Reshaping an antibody Fv against a peroxiredoxin

The target, a thioredoxin-dependent peroxiredoxin from Actinomycetes: MPLLNPGDRFPSLTVPSLGGGSLALPDPLQGHFGIILYYRGHWCPYCNAQLRAFQRAQETLNGLDAKVVALTVEDEATTRALADKHGLTFPLGHSVDADEIAAATGAFVNQDPKYLQSTGFVLDGDGKVVVSVYSSGAIGRLVPEDVTGMIRYIREHAAG

The starting Fv, with each chain numbered sequentially: VH: QVQLKESGPGLVAPSQSLSITCTVSGFSLTSYSVHWVRQPPGKGLEWLGVILTEGLTLYNSALMSRLSINRDNSKSQVFLKLNSLQTDDTAIYYCARSLIYDSRYLEYWGQGTLVTVSA VL: DIQMTQSPASLSASVGETVTITCRASENIYNDLAWYQHKQGKSPQLLVYNDNKLAEGVPSRFSGSGSGTQFSLKINSLQPEDFGSYYCQHEDAYSATFGGGTKLEIK

Backbone model:
């Protein structure tokens, strides 16, 4: 199975960025804890709730030196509307190729219609996976409380 | 070409159970969620619940102790069951397809079936 | 659960008039609101979703607006086929809720 497990390096993925240009993952996350979220689409209430929750957690995550990015198959206009709806300030990748992303990272793909199932990764500062979450459906995804709790635990142990 | 049609018992006694079948065509139950909505006489619309594309069910919290939704994807059918009927469960019952995948907006509706709960 | 308060409960108007129906949510629901028309003896019909997006086949005399907790459906230049009941509905991750409805009658 081509899943990413803890200790694996996150592969290099370049996707179009909301607002122009591209996101060359994991580069903008290097040196920080990184959170990478794949979401199903603007139509999914669970995805809306997750993105809102990570936006509300931004101050806490910034205090933990952790950065979020999210990716979707949806086009730029649809992704812009979703970002504006929730006041999202973290980078969003749009128009991603679901099959390419799945081949690189093991994410589940819904084939008809084509979209990524919810998938989440927490990366350390070197781009290694700390935790990965793979959903096969609407429910079961990375949440901010698990991420912030885990990062605090890791930092406390590193501090001694 | 999307169609939904409810088939129910018409008249049911109190304390019994209601079973309604929604037969769909023109879409796959694994691609669009199906919801149940009812309207009691002289009252507004009440959302009852949904079966999502992967088969997870969600219910109106006020009814969830009495309500179940199931499906048979191969027969293109969704089933509503409501137990311990009371006279205020009298309503027109609708099934409806989501606008897009697992959204809660309801684009296509069945014609509705009247269920009367009376002794 | 989020409560949806719809007003007015009933409204009388003439063909050609413009009317506005409102819906208030008990907490912020962003733009997660739809409007439906329900005529006697027929199934409900989706008019507007995501606050202000017209559903396929809905005439442009219908429009939705608002955000957060306050939303409106406006019907310009009423036609005979517009009389009936109107419902707002919010979408949430675990539930959906309809407003109490507005009955629009011919004056």
């Amino acid at each position: 199975m081509p899943l990413l497990n803890p200790g694996d390096r996150f592969p290099s993925l370049t996707v179009p960025s909301l607002g122009g240009g591209s996101l060359a993952l994991p580069d903008p996350l290097q040196g920080h804890f990184g959170i990478i979220l794949y979401y199903r689409g603007h139509w999914c209430p669970y995805c809306n709730a997750q993105l809102r929750a990570f936006q509300r957690a931004q101050e806490t995550l910034n205090g933990l030196d952790a950065k979020v990015v999210a990716l979707t198959v949806e086009d730029e206009a649809t992704t812009r509307a979703l970002a504006d709806k929730h006041g999202l300030t973290f980078p969003l990748g749009h128009s991603v190729d679901a099959d390419e992303i799945a081949a690189a990272t093991g994410a589940f793909v819904n084939q008809d219609p084509k979209y990524l199932q919810s998938t989440g990764f927490v990366l350390d500062g070197d781009g290694k996976v700390v935790v990965s979450v793979y959903s096969s459906g609407a429910i079961g995804r990375l949440v901010p409380e698990d991420v912030t709790g885990m990062i605090r635990y890791i930092r406390e142990h590193a501090a001694g | 070409q999307v169609q939904l049609k409810e088939s129910g018992p018409g008249l049911v006694a109190p304390s019994q159970s209601l079973s309604i079948t929604c037969t769909v065509s023109g879409f796959s139950l694994t691609s669009y969620s199906v919801h149940w909505v009812r309207q009691p006489p002289g009252k507004g619309l009440e959302w009852l619940g949904v079966i999502l594309t992967e088969g997870l069910t969600l219910y109106n919290s006020a009814l969830m102790s009495r309500l179940s939704i199931n499906r048979d994807n191969s027969k293109s059918q969704v089933f509503l069951k409501l137990n311990s009927l009371q006279t205020d469960d009298t309503a027109i019952y609708y099934c409806a397809r989501s606008l897009i995948y697992d959204s809660r907006y309801l684009e296509y509706w069945g014609q509705g079936t009247l269920v009367t709960v009376s002794a | 659960d989020i409560q949806m308060t719809q007003s007015p409960a009933s409204l009388s108007a003439s063909v050609g008039e413009t009317v506005t129906i409102t819906c208030r949510a008990s907490e912020n629901i962003y733009n997660d609101l739809a409007w439906y028309q329900h005529k006697q003896g027929k199934s409900p019909q989706l008019l507007v979703y995501n606050d202000n997006k017209l559903a396929e086949g809905v005439p442009s005399r219908f429009s939705g607006s608002g955000s957060g907790t306050q939303f409106s459906l406006k019907i310009n230049s009423l036609q005979p086929e517009d009389f009936g009941s109107y419902y707002c509905q919010h979408e949430d991750a675990y539930s959906a809720t309809f407003g109490g409805g507005t009955k629009l009658e011919i004056k």

The site on the target combined helical residues, including P45, Y46, R52, R56 and K85, with loop residues such as R40, W43, P113, Y115, Q117 and G137 to I139. It thus offered both aromatic surfaces and positive charges. At the start, the heavy chain covered the loops, the light chain reached target R52 and K85, and both met at target Y46. Every structure and binding outcome described here was computed rather than measured.

1. The likely effect of heavy-chain L52->E and L56->N with light-chain K53->D was stronger predicted binding. Heavy-chain E52 kept the leucine's contact with target Y46 and added a hydrogen bond, while N56 largely withdrew from target I139. Light-chain position 53 had no lasting contact in either form. Two light-chain hydrogen bonds disappeared, but heavy-chain E54 gained a salt bridge to target R40 and a hydrogen bond to Q117. The new polar contacts probably outweighed the losses, and this mutant became the parent.

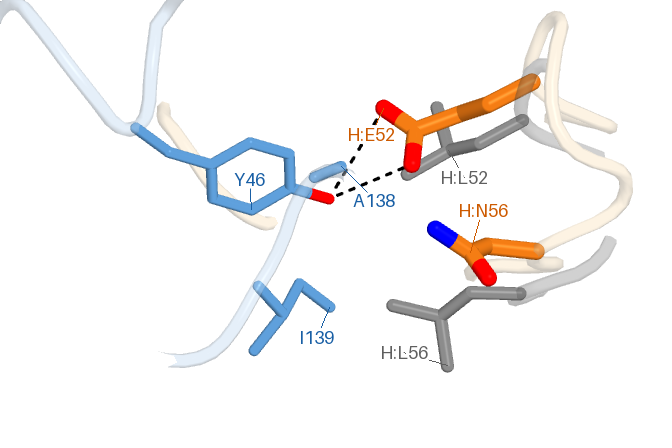
Heavy-chain L52->E and L56->N near target Y46, A138 and I139, with old side chains gray, new ones orange and target residues blue. The close-ups each come from a single predicted structure, whose polar contacts are dashed; the text follows the consensus of the predictions, so the two can differ.

2. Bearing heavy-chain E54->S and R104->E and light-chain Y94->F, the Fv was predicted to bind far less strongly. In the parent, heavy-chain E54 bonded to target R40, Q117 and the A138 backbone, while heavy-chain R104 and light-chain Y94 both engaged target Y46. The mutant could not be placed reliably, so damage to these contacts was only an inference.

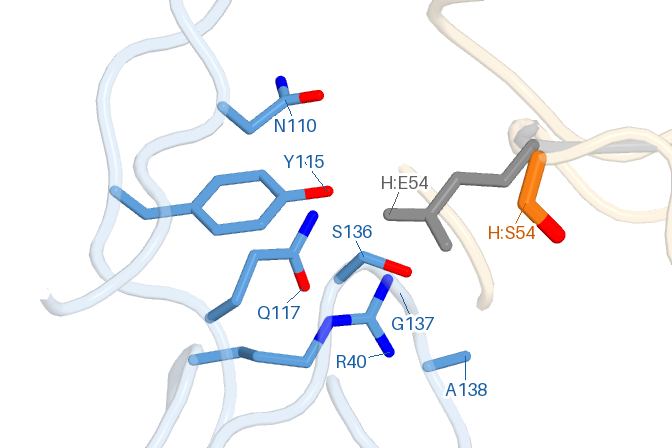
Heavy-chain E54->S, overlaid on the parent's pose, beside target R40, Q117 and A138.

3. With heavy-chain E52->F and light-chain Y30->F and Y94->P, the complex was expected to be much less stable. Both phenylalanines made broader packing contacts, but they gave up hydrogen bonds to target Y46 and R56, respectively. Light-chain P94 lost the tyrosine's contact with target Y46, and heavy-chain E54 let go of target R40 and Q117. Extra nonpolar contact apparently could not compensate.

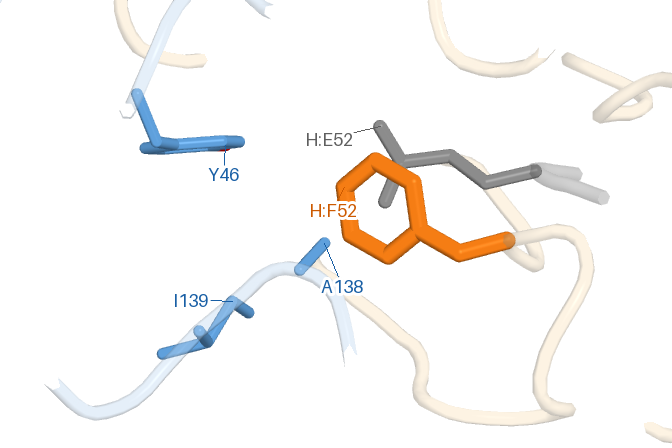
Heavy-chain E52->F with target Y46, A138 and I139.

4. The form carrying heavy-chain E54->S and L58->I and light-chain Y30->L performed far worse than the parent in the predictions. Short, neutral heavy-chain S54 kept none of the glutamate's contacts, while position 58 only grazed target Y46 either way. Light-chain L30 still lay against target R52 but had no hydroxyl for R56. Lost polar contacts were again the plausible cause.

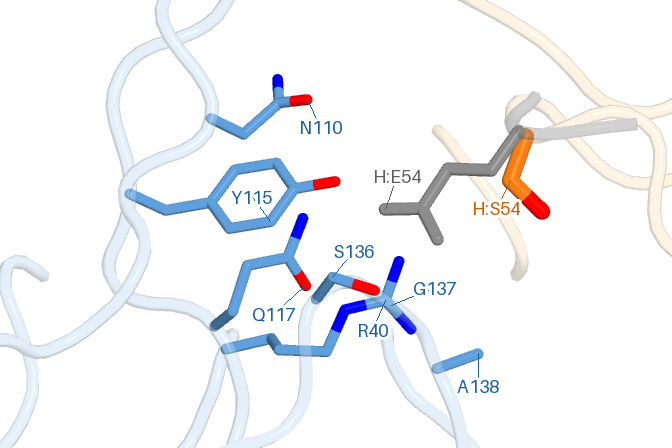
Heavy-chain E54->S among target R40, Y115, Q117 and A138.

5. Introduced into the parent, heavy-chain E54->M and light-chain E91->V produced a large loss in predicted binding. Methionine offered length but no charge to pair with target R40, and valine shortened a side chain that had rested on target P45. No dependable binding geometry emerged to show which mattered more.

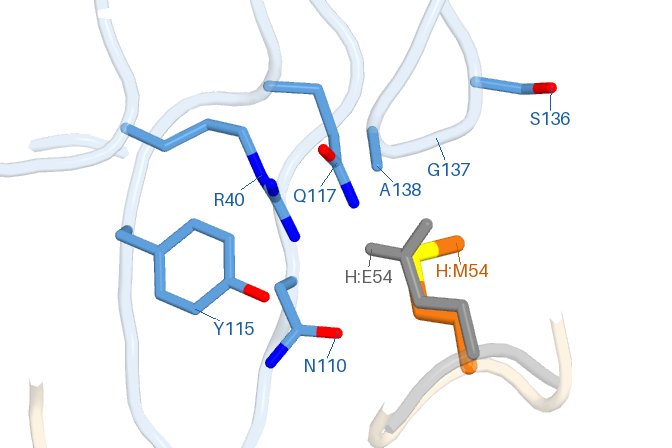
Heavy-chain E54->M, overlaid on the parent's pose, near target R40, Q117 and G137.

6. The predicted effect of heavy-chain S31->E with light-chain N31->L and A93->G was a much less stable complex. Heavy-chain position 31 lost only marginal contacts, and light-chain L31 stayed against target K85. Light-chain G93, however, lost the alanine's hold on target P45 and Y46. Removing that methyl group may have left a gap and loosened the loop, although it was not tested alone.

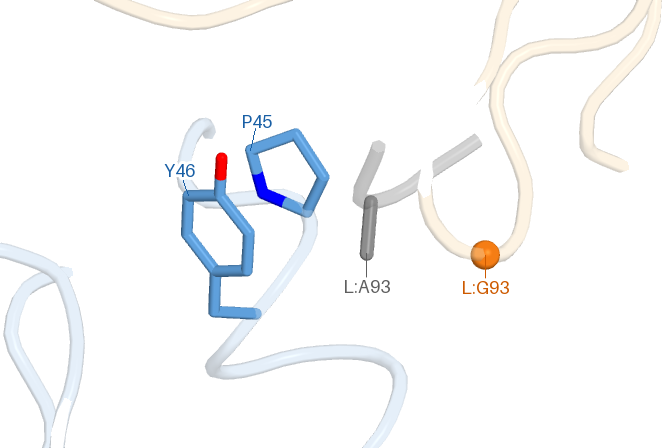
Light-chain A93->G beside target P45 and Y46.

7. Bearing light-chain N31->Y and N52->D, the Fv was predicted to bind more strongly. Light-chain Y31 kept the contact with target K85, offering a broad ring to the lysine's hydrocarbon stem. Light-chain D52 formed a salt bridge with the same lysine, where asparagine had made no lasting contact. Either could have helped, and both passed into the new parent.

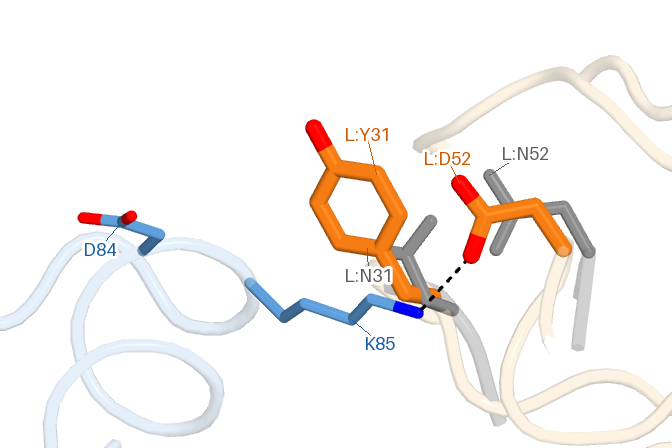
Light-chain N31->Y and N52->D with target D84 and K85.

8. With heavy-chain S33->A and Y101->L and light-chain A93->P, the complex was expected to be more stable. Heavy-chain position 33 stayed out of contact, and L101 met target W43 and P113 as tyrosine had. Light-chain P93 retained the packing against target P45 and Y46 and added a backbone hydrogen bond to Y46, perhaps because proline stiffened the loop in a suitable shape. Heavy-chain E54 also gained a hydrogen bond to target Y115. All three mutations were carried forward.

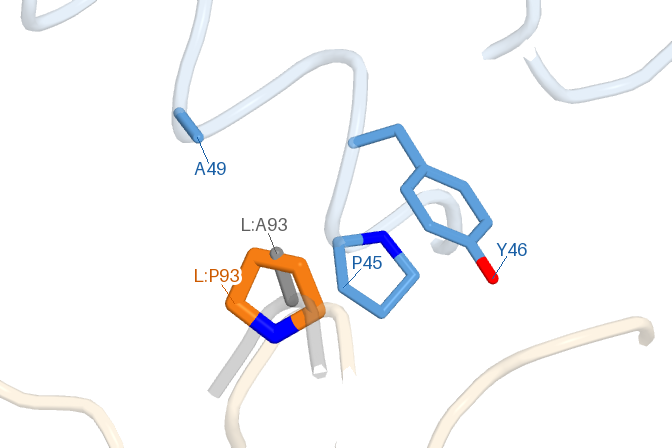
Light-chain A93->P near target P45, Y46 and A49.

9. The form with heavy-chain L101->I and R104->L performed worse than the parent in the predictions. Isoleucine preserved the contacts with target W43 and P113. Heavy-chain L104 still touched target P45 but could not replace arginine's hydrogen bond to Y46, and heavy-chain E52 lost that tyrosine too. A looser grip on target Y46 was the likeliest explanation.

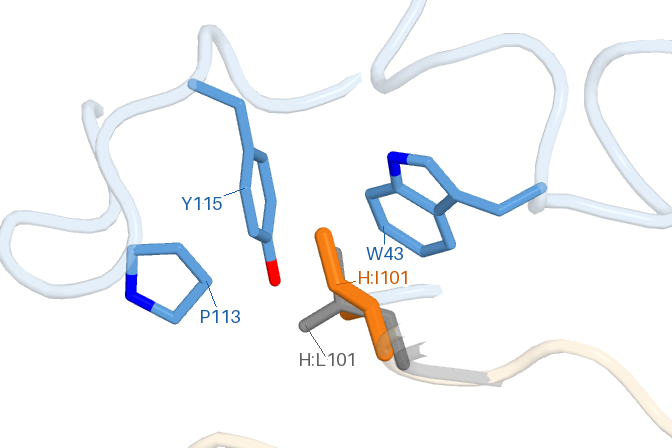
Heavy-chain L101->I with target W43, P113 and Y115.

10. Introduced into the parent, the reversions heavy-chain L101->Y and light-chain Y31->N and P93->A produced a loss in computed binding. All three positions kept their packing partners, but light-chain A93 lacked the backbone hydrogen bond to target Y46. This supported a role for proline without isolating it.

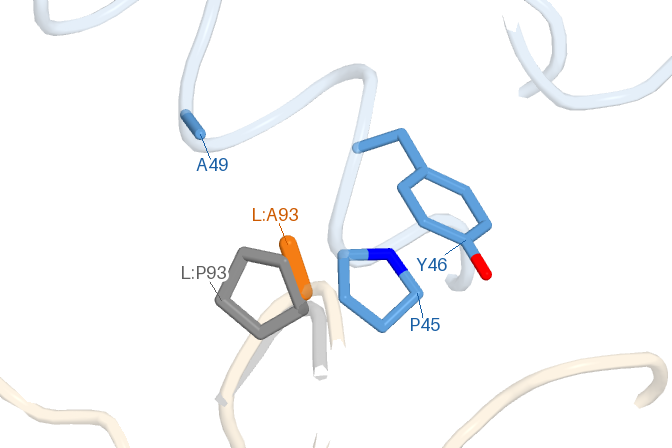
Light-chain P93->A beside target P45, Y46 and A49.

11. The likely effect of heavy-chain L58->F and R104->K with light-chain Y30->V was far weaker predicted binding. Valine could not supply the tyrosine's hydrogen bond to target R56, and lysine may have matched arginine's geometry at target Y46 poorly. Heavy-chain F58 added bulk at a previously marginal contact. These ideas remained tentative because the mutant's placement was uncertain.

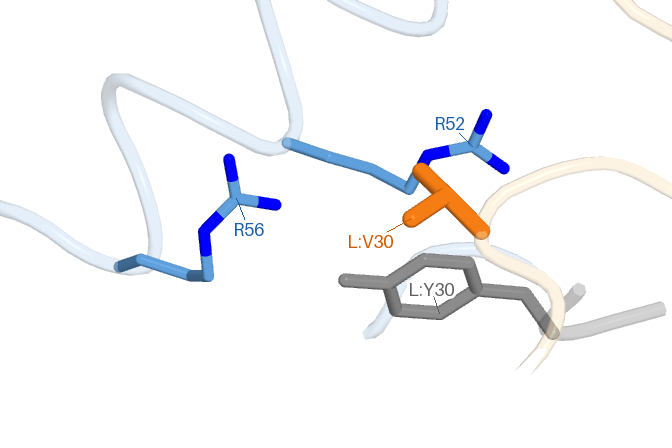
Light-chain Y30->V, overlaid on the parent's pose, with target R52 and R56.

12. Bearing heavy-chain L101->Y and E107->L, the Fv bound with roughly unchanged predicted strength, and the parent was retained. Heavy-chain position 107 made no lasting contact, and Y101 covered target W43 and P113 as leucine had, although heavy-chain E54 lost its bond to target Y115. This suggested that the light-chain reversions accounted for the loss in mutant 10.

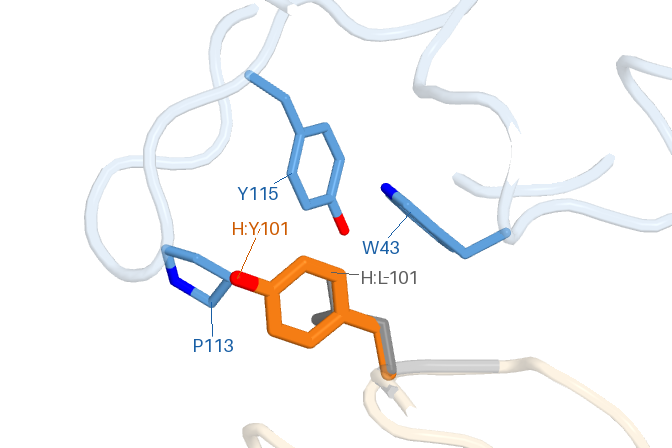
Heavy-chain L101->Y near target W43, P113 and Y115.

13. With heavy-chain L101->F and light-chain P93->D, the complex was expected to be far less stable. Phenylalanine kept the leucine's partners. Aspartate touched target A49 as well as P45 and Y46, but the backbone hydrogen bond was gone. Placing a charge against this largely nonpolar patch probably added to the cost.

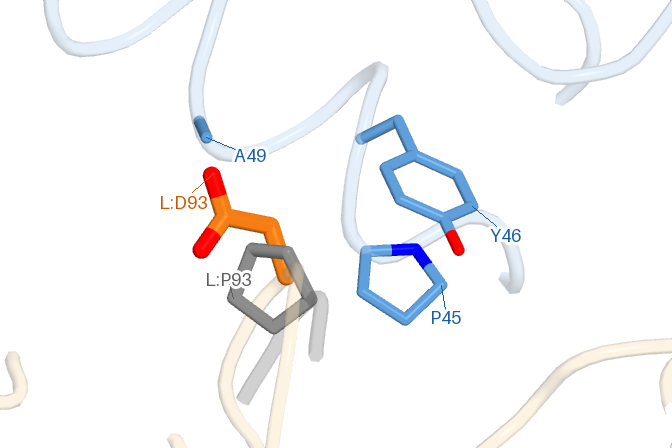
Light-chain P93->D with target P45, Y46 and A49.

14. The form carrying heavy-chain L58->R and light-chain D92->E and P93->L performed worse than the parent in the predictions. Heavy-chain R58 gained a hydrogen bond to target Y46, and light-chain L93 kept its backbone bond there. However, light-chain positions 92 and 93 and heavy-chain R104 all lost touch with target P45, which may have outweighed the added bond.

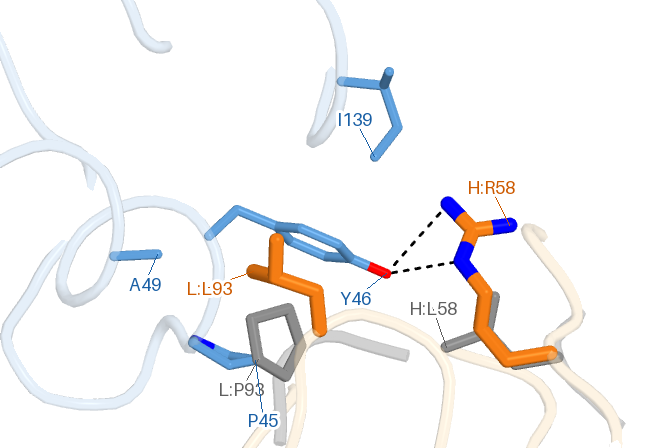
Light-chain P93->L and heavy-chain L58->R near target P45, Y46, A49 and I139.

The best design overall was mutant 8, with a confidently modelled interface and far better predicted binding than the start. It carried heavy-chain S33->A, L52->E, L56->N and Y101->L, and light-chain N31->Y, N52->D, K53->D and A93->P.

Its sequence: VH: QVQLKESGPGLVAPSQSLSITCTVSGFSLTSYAVHWVRQPPGKGLEWLGVIETEGNTLYNSALMSRLSINRDNSKSQVFLKLNSLQTDDTAIYYCARSLILDSRYLEYWGQGTLVTVSA VL: DIQMTQSPASLSASVGETVTITCRASENIYYDLAWYQHKQGKSPQLLVYNDDDLAEGVPSRFSGSGSGTQFSLKINSLQPEDFGSYYCQHEDPYSATFGGGTKLEIK

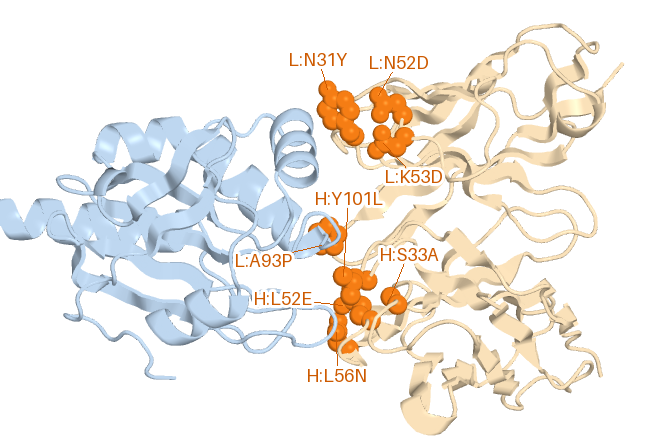
The whole final complex, with the target pale blue, the Fv pale orange and side chains that differ from the start as orange spheres.

Against this target, the predictions favored acidic side chains facing the arginines: heavy-chain E54 and D102 at target R40, and light-chain D32 at target R52. Around target P45 and Y46, they favored hydrogen bonds from heavy-chain E52 and R104 and close packing by light-chain P93 and Y94. Tyrosines suited light-chain position 30, at target R52 and R56, and position 31, at target K85. Either leucine or tyrosine served at heavy-chain position 101, against target W43 and P113. Although mutations always came in groups, the predictions argued against replacing heavy-chain E54, removing hydrogen-bonding groups near target Y46 or R56, and putting glycine, an acid or a bulkier residue at light-chain position 93.